# A nanobody against 1,4-dihydroxy-2-naphthoyl-CoA hydrolase

The target is a bacterial 1,4-dihydroxy-2-naphthoyl-CoA hydrolase. Its site is a patch of strands and adjoining loops, with both charged and nonpolar side chains.

Target sequence: MKPGRAESVSPASLEGGVQRREAASPGEAGFSRSAYRRFLAIPTRWMDNDAYGHVNNVTYYSYFDTAVNEHLIRDGGLDIAGGPIIGLVVETGCRFHASLSFPETIDAGLAIERLGTTSVVYRIGLFRRGTDSPAATGRFVHVWVDRATQRPAPVPERIRAALAPLVVPP

Starting nanobody: QVQLVESGGGLVQSGDSLRLSCTASGRLFNLLEEGWYRQAPGKRRELVADIFFTGITYYADSVKGRFTISRDNTKDTVYLQMNSLKPEDTAVYYCNAFLLGSNRDYWGKGTQVTVSS

Folding the sequences together gives this model.
């Protein structure tokens, strides 16, 4: 029996109209780097490993916060000390696909699944540098609030402008 | 499948009140928020009032103090009490729900509110 070989596999029909299917469930979205719009390199640290030699699963959530807040501060102008409107986390979730370990560098991918008036749903993927499959995929949800009253408030315009380019189709 | 059905719209005079209702059919898995949007002719749809799964609310500046959003979890129904209506409140009002479980927005078909001077 001769081993089967595909001579080549063409991409799906890219000429003509784009076929759009419903987005996969949150746990299936984001399985490649192309599902993200921005990346932040995060070096792991000696203390990130637990006793078994892998990054402790709770540390993954710190990478989510780092990726989100780095973008908000750097590109969105978030003033964490004095800004009147801030983002509060109301939900975070993570699916773990592979281990990470010090001294690997993490490429944290960021995209926006929903940019609402007062709420933002972030997609986050943690990739070991040099790979296209994520070690973890996560969802991170902000509600933007007035710092003084803690009541919901619209996403500030500069923040919205920094997030809008990262929005992905559902 | 989630469907949202609005009711309670109509024609009223300036200064009158109306109460809109939005009842969901189907399960609201991991609901993040429900809200009321409105769209006047020639204008973009705008968020009027929003209620989060925690019960915390948001109101647009144009309606603060006049409109109240509330939710009856036992009936899966969201209400918008609209007091001191003005002609500027004339619009089609839409109910919205966003579910984290499906990562989707769901919209009602809308109900017309017309406020005559």
């Amino acid at each position: 029996m001769k081993p089967g070989r595909a001579e080549s596999v063409s991409p799906a029909s890219l000429e003509g109209g784009v076929q759009r299917r419903e987005a996969a469930s949150p746990g299936e979205a984001g399985f490649s780097r192309s599902a993200y719009r921005r990346f932040l390199a995060i070096p792991t640290r000696w203390m990130d490993n637990d006793a078994y030699g892998h990054v402790n699963n709770v540390t993954y959530y710190s990478y989510f916060d780092t990726a989100v807040n780095e973008h908000l501060i750097r590109d969105g102008g978030l003033d964490i000390a004095g800004g009147p409107i801030i983002g509060l986390v109301v939900e975070t979730g993570c699916r773990f696909h592979a281990s990470l370990s010090f001294p690997e560098t993490i490429d944290a991918g960021l995209a926006i699944e929903r940019l609402g008036t007062t709420s933002v749903v972030y997609r986050i993927g943690l990739f070991r540098r040099g790979t296209d499959s994520p070690a973890a995929t996560g969802r991170f949800v902000h509600v933007w609030v007035d710092r003084a009253t803690q009541r919901p408030a619209p996403v500030p315009e500069r923040i919205r402008a920094a997030l809008a380019p990262l929005v992905v189709p559902p | 499948q989630v469907q949202l059905v609005e009711s309670g719209g109509g024609l009223v005079q300036s200064g009158d009140s109306l109460r809109l209702s939005c009842t969901a059919s189907g399960r609201l898995f991991n609901l993040l928020e429900e809200g009321w949007y409105r769209q006047a002719p020639g204008k973009r749809r705008e968020l009027v009032a929003d209620i989060f799964f925690t019960g915390i609310t948001y109101y647009a500046d144009s309606v603060k103090g006049r409109f109240t959003i509330s939710r009856d979890n036992t009936k899966d129904t969201v209400y918008l009490q609209m007091n001191s209506l003005k002609p500027e409140d004339t619009a089609v009002y839409y109910c919205n729900a966003f579910l984290l479980g499906s990562n989707r927005d769901y919209w009602g078909k809308g109900t017309q509110v017309t406020v005559s001077s």

Numbering runs sequentially along each chain, not by an antibody scheme. Every structure and change in binding here is computed, not measured. Each mutant is made from, and compared with, the reference: the best nanobody so far.

## CDR1 and CDR3 on the strands

Consider glutamine in place of the nanobody's Leu32. Does it raise, lower, or preserve predicted binding? It lowers it sharply. Leu32 rests against target Val141, whereas the mutant has no reliable placement on the target. A polar amide probably makes a poor partner for that valine.

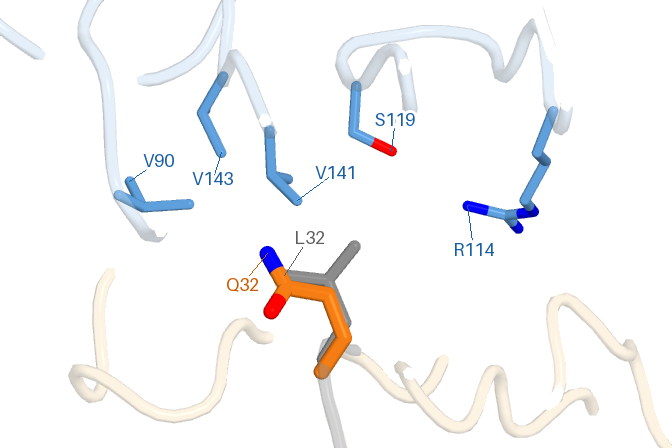
Glutamine in place of Leu32, overlaid on the reference pose near target Val141, with the old side chain gray, the new one orange and target residues blue. Only one of the repeated predictions is pictured each time, with dashes for its possible hydrogen bonds; the text follows the consensus of the predictions, so the two can differ.

With glycine in place of Glu33 and histidine in place of Phe98, is the nanobody predicted to become less sticky? Yes, much less. Glu33 forms a salt bridge with target Arg114 and a hydrogen bond with Ser119, while Phe98 lies against target Arg114 and Val121. The mutant's pose is uncertain, and either the missing charge or the smaller, more polar ring could be responsible.

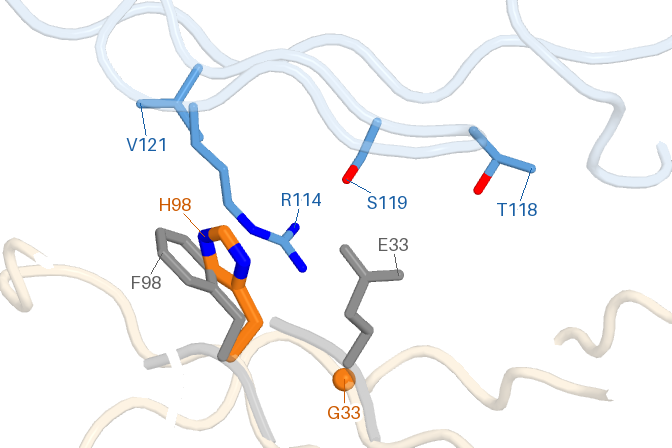
Glycine in place of Glu33 and histidine in place of Phe98, overlaid on the reference pose near target Arg114, Ser119 and Val121.

Is modelled binding preserved, improved, or reduced with tyrosine in place of Phe98 and serine in place of Gly101? It is improved, and this mutant becomes the reference. Tyrosine keeps the ring contacts with target Arg114 and Val121. Gly101 only grazes target Arg139, and serine finds no lasting partner. Elsewhere, the backbone of Thr57 gains a hydrogen bond to target Arg151, while Asn103 loses one to target Glu113. Neither mutation can be credited alone.

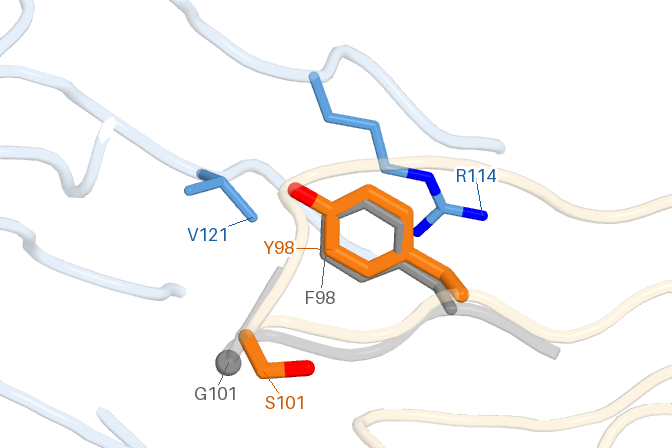
Tyrosine in place of Phe98 and serine in place of Gly101, with target Arg114 and Val121.

## Around target Arg114 and Pro152

Briefly, what is expected of binding with lysine in place of Glu33 and tyrosine in place of Thr57? It is impaired. Lysine puts a positive charge beside target Arg114, where there was a salt bridge. Tyr57 lies against target Arg151 and hydrogen bonds to it, though Thr57's backbone bond is gone. Charge repulsion is the likelier cause, but it is not isolated.

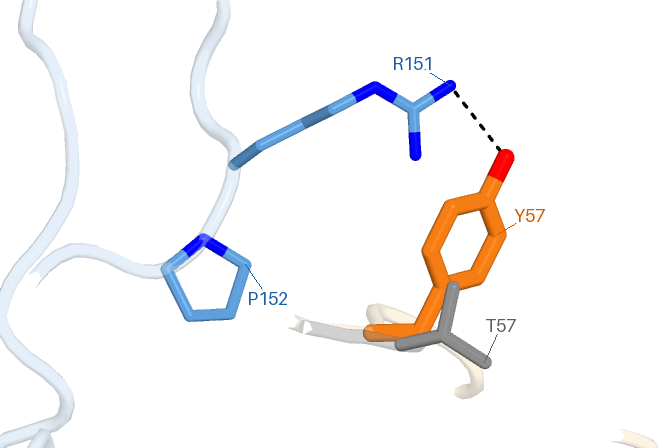
Tyrosine in place of Thr57, with target Arg151 and Pro152.

Take leucine in place of Phe52 and aspartate in place of Asn103. Does predicted binding rise, fall, or hold? It falls steeply, and no dependable pose emerges. Phe52 covers target Val143 and Pro152, and Asn103 touches target Glu113. Leucine may fill the space poorly, and aspartate may repel the glutamate.

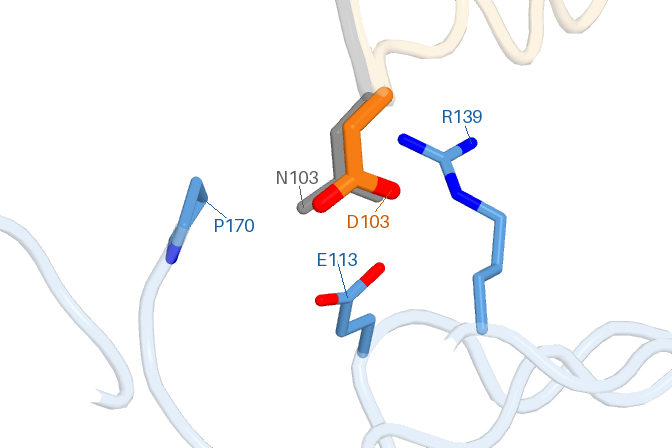
Aspartate in place of Asn103, with target Glu113 and Arg139.

With methionine in place of Phe52 and arginine in place of Tyr98, does the modelled nanobody grip less well? Yes, far less well, with no trustworthy pose. Two rings are removed, one from target Val143 and Pro152, the other from target Arg114 and Val121. The new arginine would also bring like charge toward Arg114.

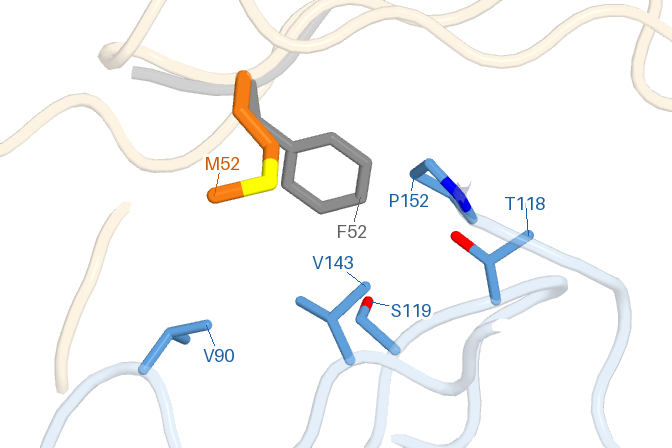
Methionine in place of Phe52, overlaid on the reference pose near target Val143 and Pro152.

Is predicted binding preserved, improved, or reduced following aspartate in place of Glu33? It is roughly preserved, and the reference keeps its glutamate. The shorter acid retains the salt bridge to target Arg114 but drops the bond to Ser119. The pose shifts, with the nanobody's Asn96 now bonding to target Arg114 and Phe52 touching target Ser119. Charge seems to matter more than length here.

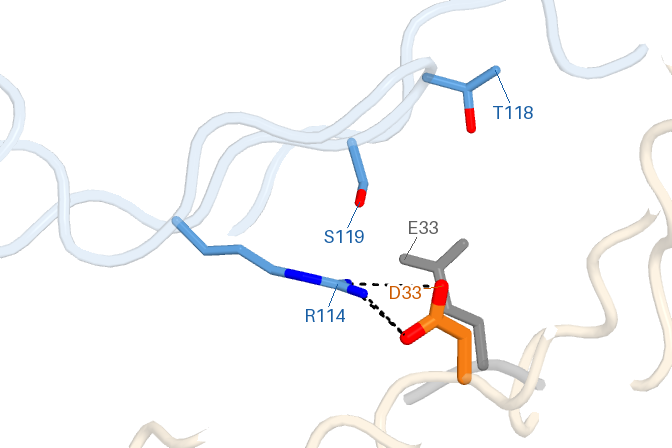
Aspartate in place of Glu33, with target Arg114 and Ser119.

What about methionine in place of Phe52 alone? It greatly impairs computed binding. Methionine still reaches target Val143 but loses Pro152. A flat ring apparently spans both in a way the flexible chain does not, and this mutation could by itself account for the earlier loss alongside Arg98.

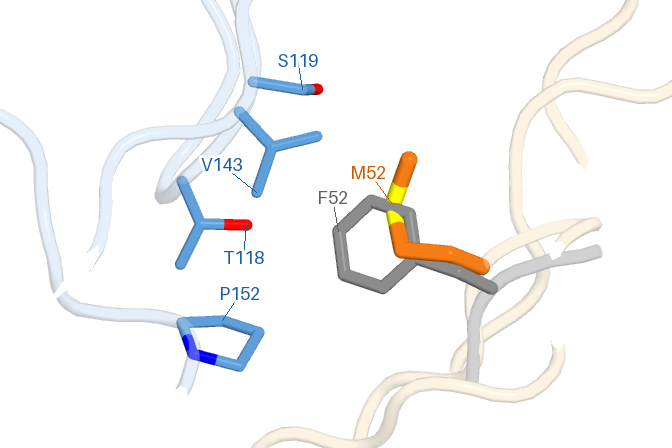
Methionine in place of Phe52, with target Val143 and Pro152.

Consider leucine in place of Ile56. Does it raise, lower, or preserve predicted binding? It raises it, and Leu56 joins the reference. Both isomers lean on target Pro152. Phe52 gains contact with target Ser119, while Thr57 loses its backbone bond to target Arg151. Leucine's branching may let CDR2 settle better, though the contacts offer no clear explanation.

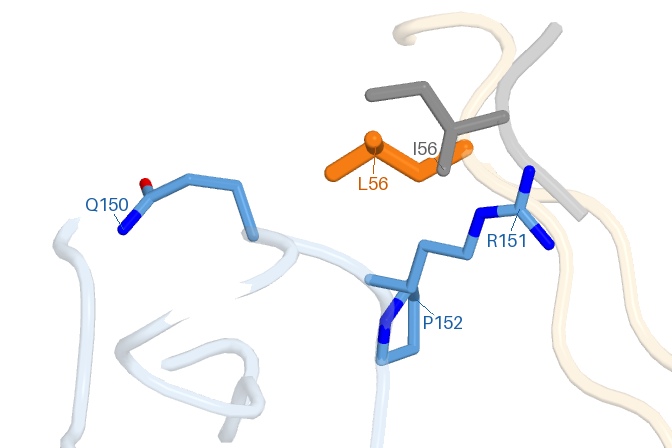
Leucine in place of Ile56, with target Gln150, Arg151 and Pro152.

## CDR3 and the neighbouring loops

With leucine in place of Asn30 and lysine in place of Leu100, is the nanobody expected to be less sticky? Yes, by a wide margin. Asn30 only brushes target Glu91 and Arg139, and Leu30 makes no persistent contact. Lys100 keeps the backbone bond and packing with target Arg139 and adds a salt bridge to Glu91, but gives up Leu100's contacts with target Val121 and Val141. The new ion pair seemingly cannot repay that lost nonpolar contact.

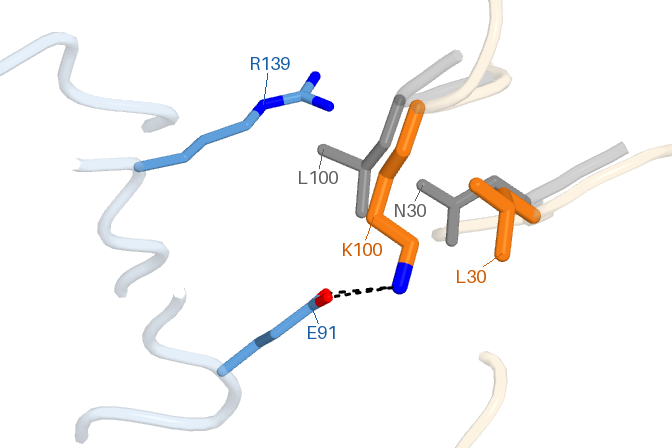
Leucine in place of Asn30 and lysine in place of Leu100, with the reference overlaid on the mutant's pose near target Glu91 and Arg139.

Is modelled binding preserved, improved, or reduced with leucine in place of Tyr98 and arginine in place of Asp105? It is greatly reduced, and the placement becomes unreliable. Both original residues engage target Arg114, Tyr98 by packing and Asp105 by a salt bridge. Losing the ring and reversing the charge could each hurt.

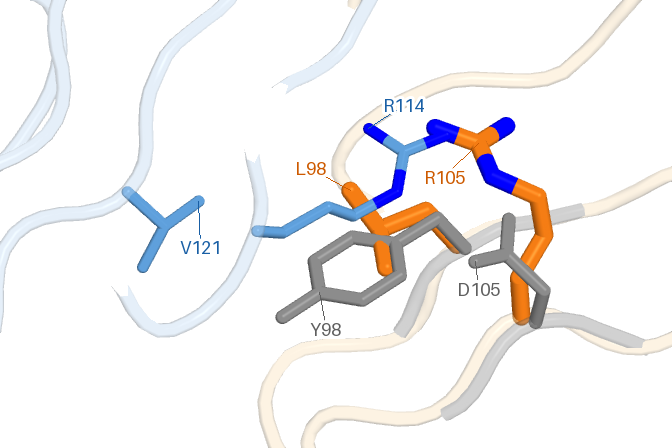
Leucine in place of Tyr98 and arginine in place of Asp105, overlaid on the reference pose near target Arg114 and Val121.

In short, how does predicted binding fare with aspartate in place of Leu32 and threonine in place of Asn103? It is badly impaired, with no convincing pose. The original residues touch target Val141 and Glu113, respectively. An acid beside the valine is a likely culprit, given the glutamine result, so threonine's own effect stays unknown.

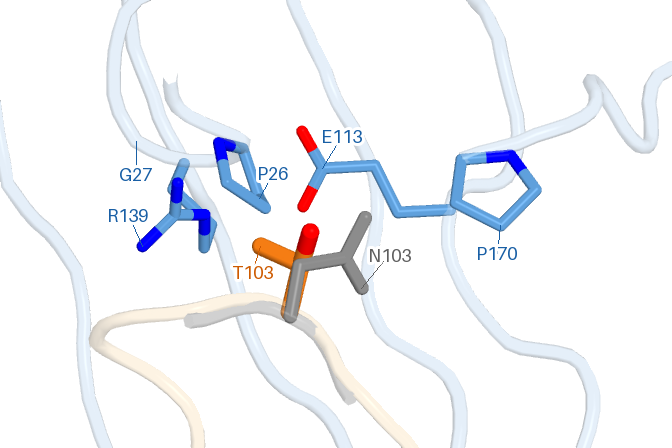
Threonine in place of Asn103, with target Glu113 and Arg139.

Take glycine in place of Thr57 and glutamine in place of Leu100. Does computed binding rise, fall, or hold? It falls sharply. Position 57 only skims target Pro152 either way. Gln100 still lies against target Arg139, but loses the backbone bond to it and the contacts with target Val121 and Val141. As with lysine, a polar side chain seems ill suited here, although glycine may also loosen CDR2.

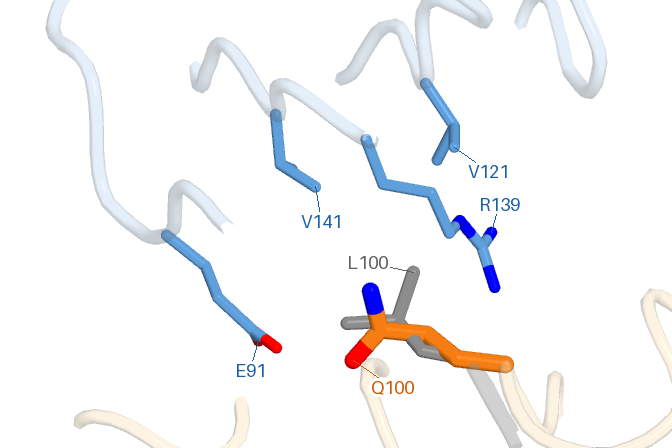
Glutamine in place of Leu100, with target Val121, Arg139 and Val141.

With glutamine in place of Tyr98 and tyrosine in place of Asn103, does predicted stickiness drop? Yes, a great deal, and the pose is left in doubt. Glutamine offers target Arg114 and Val121 no ring, and tyrosine may be too bulky beside target Glu113. Their effects cannot be separated.

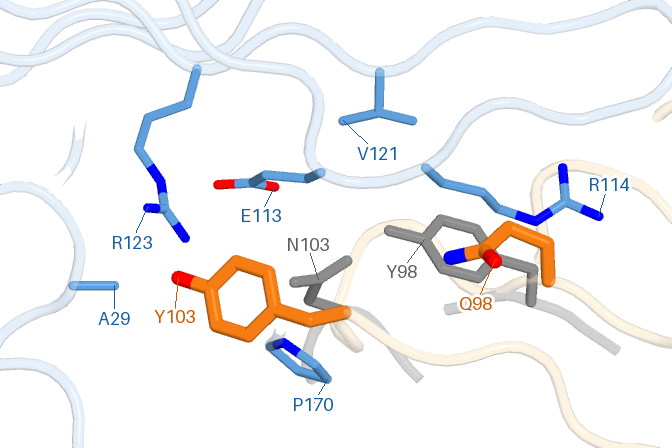
Glutamine in place of Tyr98 and tyrosine in place of Asn103, with target Glu113, Arg114 and Val121.

Is predicted binding preserved, improved, or reduced with isoleucine in place of Thr57 and serine in place of Asn103? It is improved, and both mutations enter the reference. Ile57, like threonine, scarcely meets target Pro152. Ser103 keeps the contact with target Glu113 and adds a hydrogen bond. Tyr98 also bonds to that glutamate while leaving target Val121, and Thr54 now touches target Val90. Two hydroxyls meeting one carboxylate could explain the gain, but isoleucine may contribute.

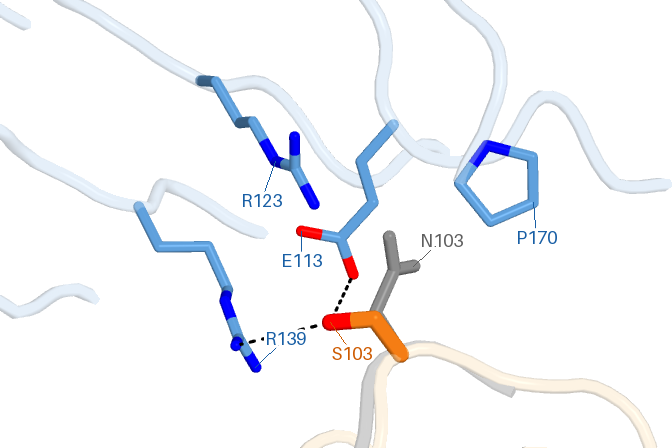
Serine in place of Asn103, with target Glu113, Arg123 and Arg139.

## The CDR2 rings and CDR1

Briefly, what do glycines in place of Phe52 and Tyr58 do to modelled binding? They impair it severely, leaving no credible pose. Phe52 contacts target Ser119, Val143 and Pro152, while Tyr58 lies along target Thr118, Pro152, Ala153 and Pro154. Rings pack well against prolines, and removing both presumably strips away much of this surface.

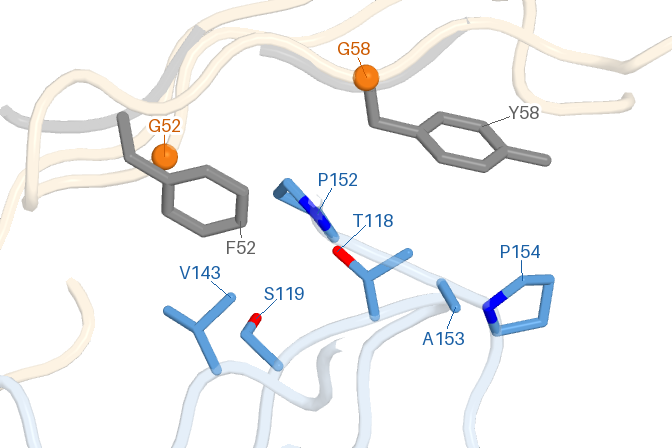
Glycines in place of Phe52 and Tyr58, overlaid on the reference pose near target Val143, Pro152 and Pro154.

Consider isoleucines in place of Leu32 and Phe53. Do they raise, lower, or preserve predicted binding? They lower it. The pose shifts, and position 32 trades target Val141 for Glu91, while position 53 loses its hold on target Val90. Leu100 moves from target Val121 toward Glu91, although Tyr98 regains Val121. Shape appears to count as well as hydrophobicity, at one position or both.

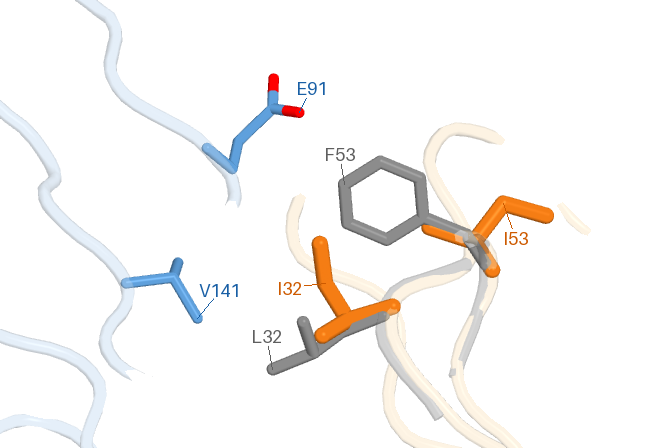
Isoleucines in place of Leu32 and Phe53, with the reference overlaid on the mutant's pose near target Glu91 and Val141.

## What the target asks of a binder

The best design carries Leu56, Ile57, Tyr98, Ser101 and Ser103. It is predicted to bind far better than the starting nanobody, with a confidently modelled interface.

Final nanobody: QVQLVESGGGLVQSGDSLRLSCTASGRLFNLLEEGWYRQAPGKRRELVADIFFTGLIYYADSVKGRFTISRDNTKDTVYLQMNSLKPEDTAVYYCNAYLLSSSRDYWGKGTQVTVSS

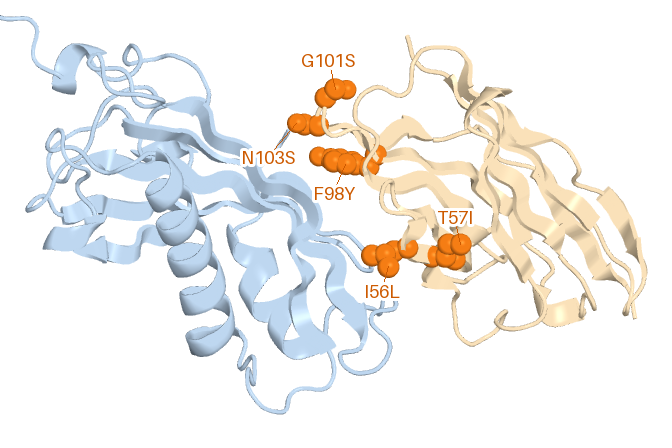
The final complex, with the target pale blue, the nanobody pale orange and side chains that differ from the start as orange spheres.

The predictions favor well-fitted nonpolar side chains over the target's valines and prolines. Leu32 covers target Val141, and Leu100 covers target Val121 and Arg139 while its backbone bonds to that arginine. In CDR2, Phe52, Leu56 and Tyr58 gather around target Pro152, and Phe53 and Thr54 meet target Val90. Framework Leu47 rests on target Thr117.

At target Arg114, they favor acids at nanobody positions 33 and 105 and a ring at 98. Glutamate and aspartate serve about equally at 33. At target Glu113, the best design offers the hydroxyls of Tyr98 and Ser103.

They disfavor polar or charged side chains at nanobody positions 32 and 100, loss of the ring at 52 or 98, and positive charge near target Arg114. Of these warnings, only those for Leu32 and Phe52 rest on single mutations; the others are inferred from pairs.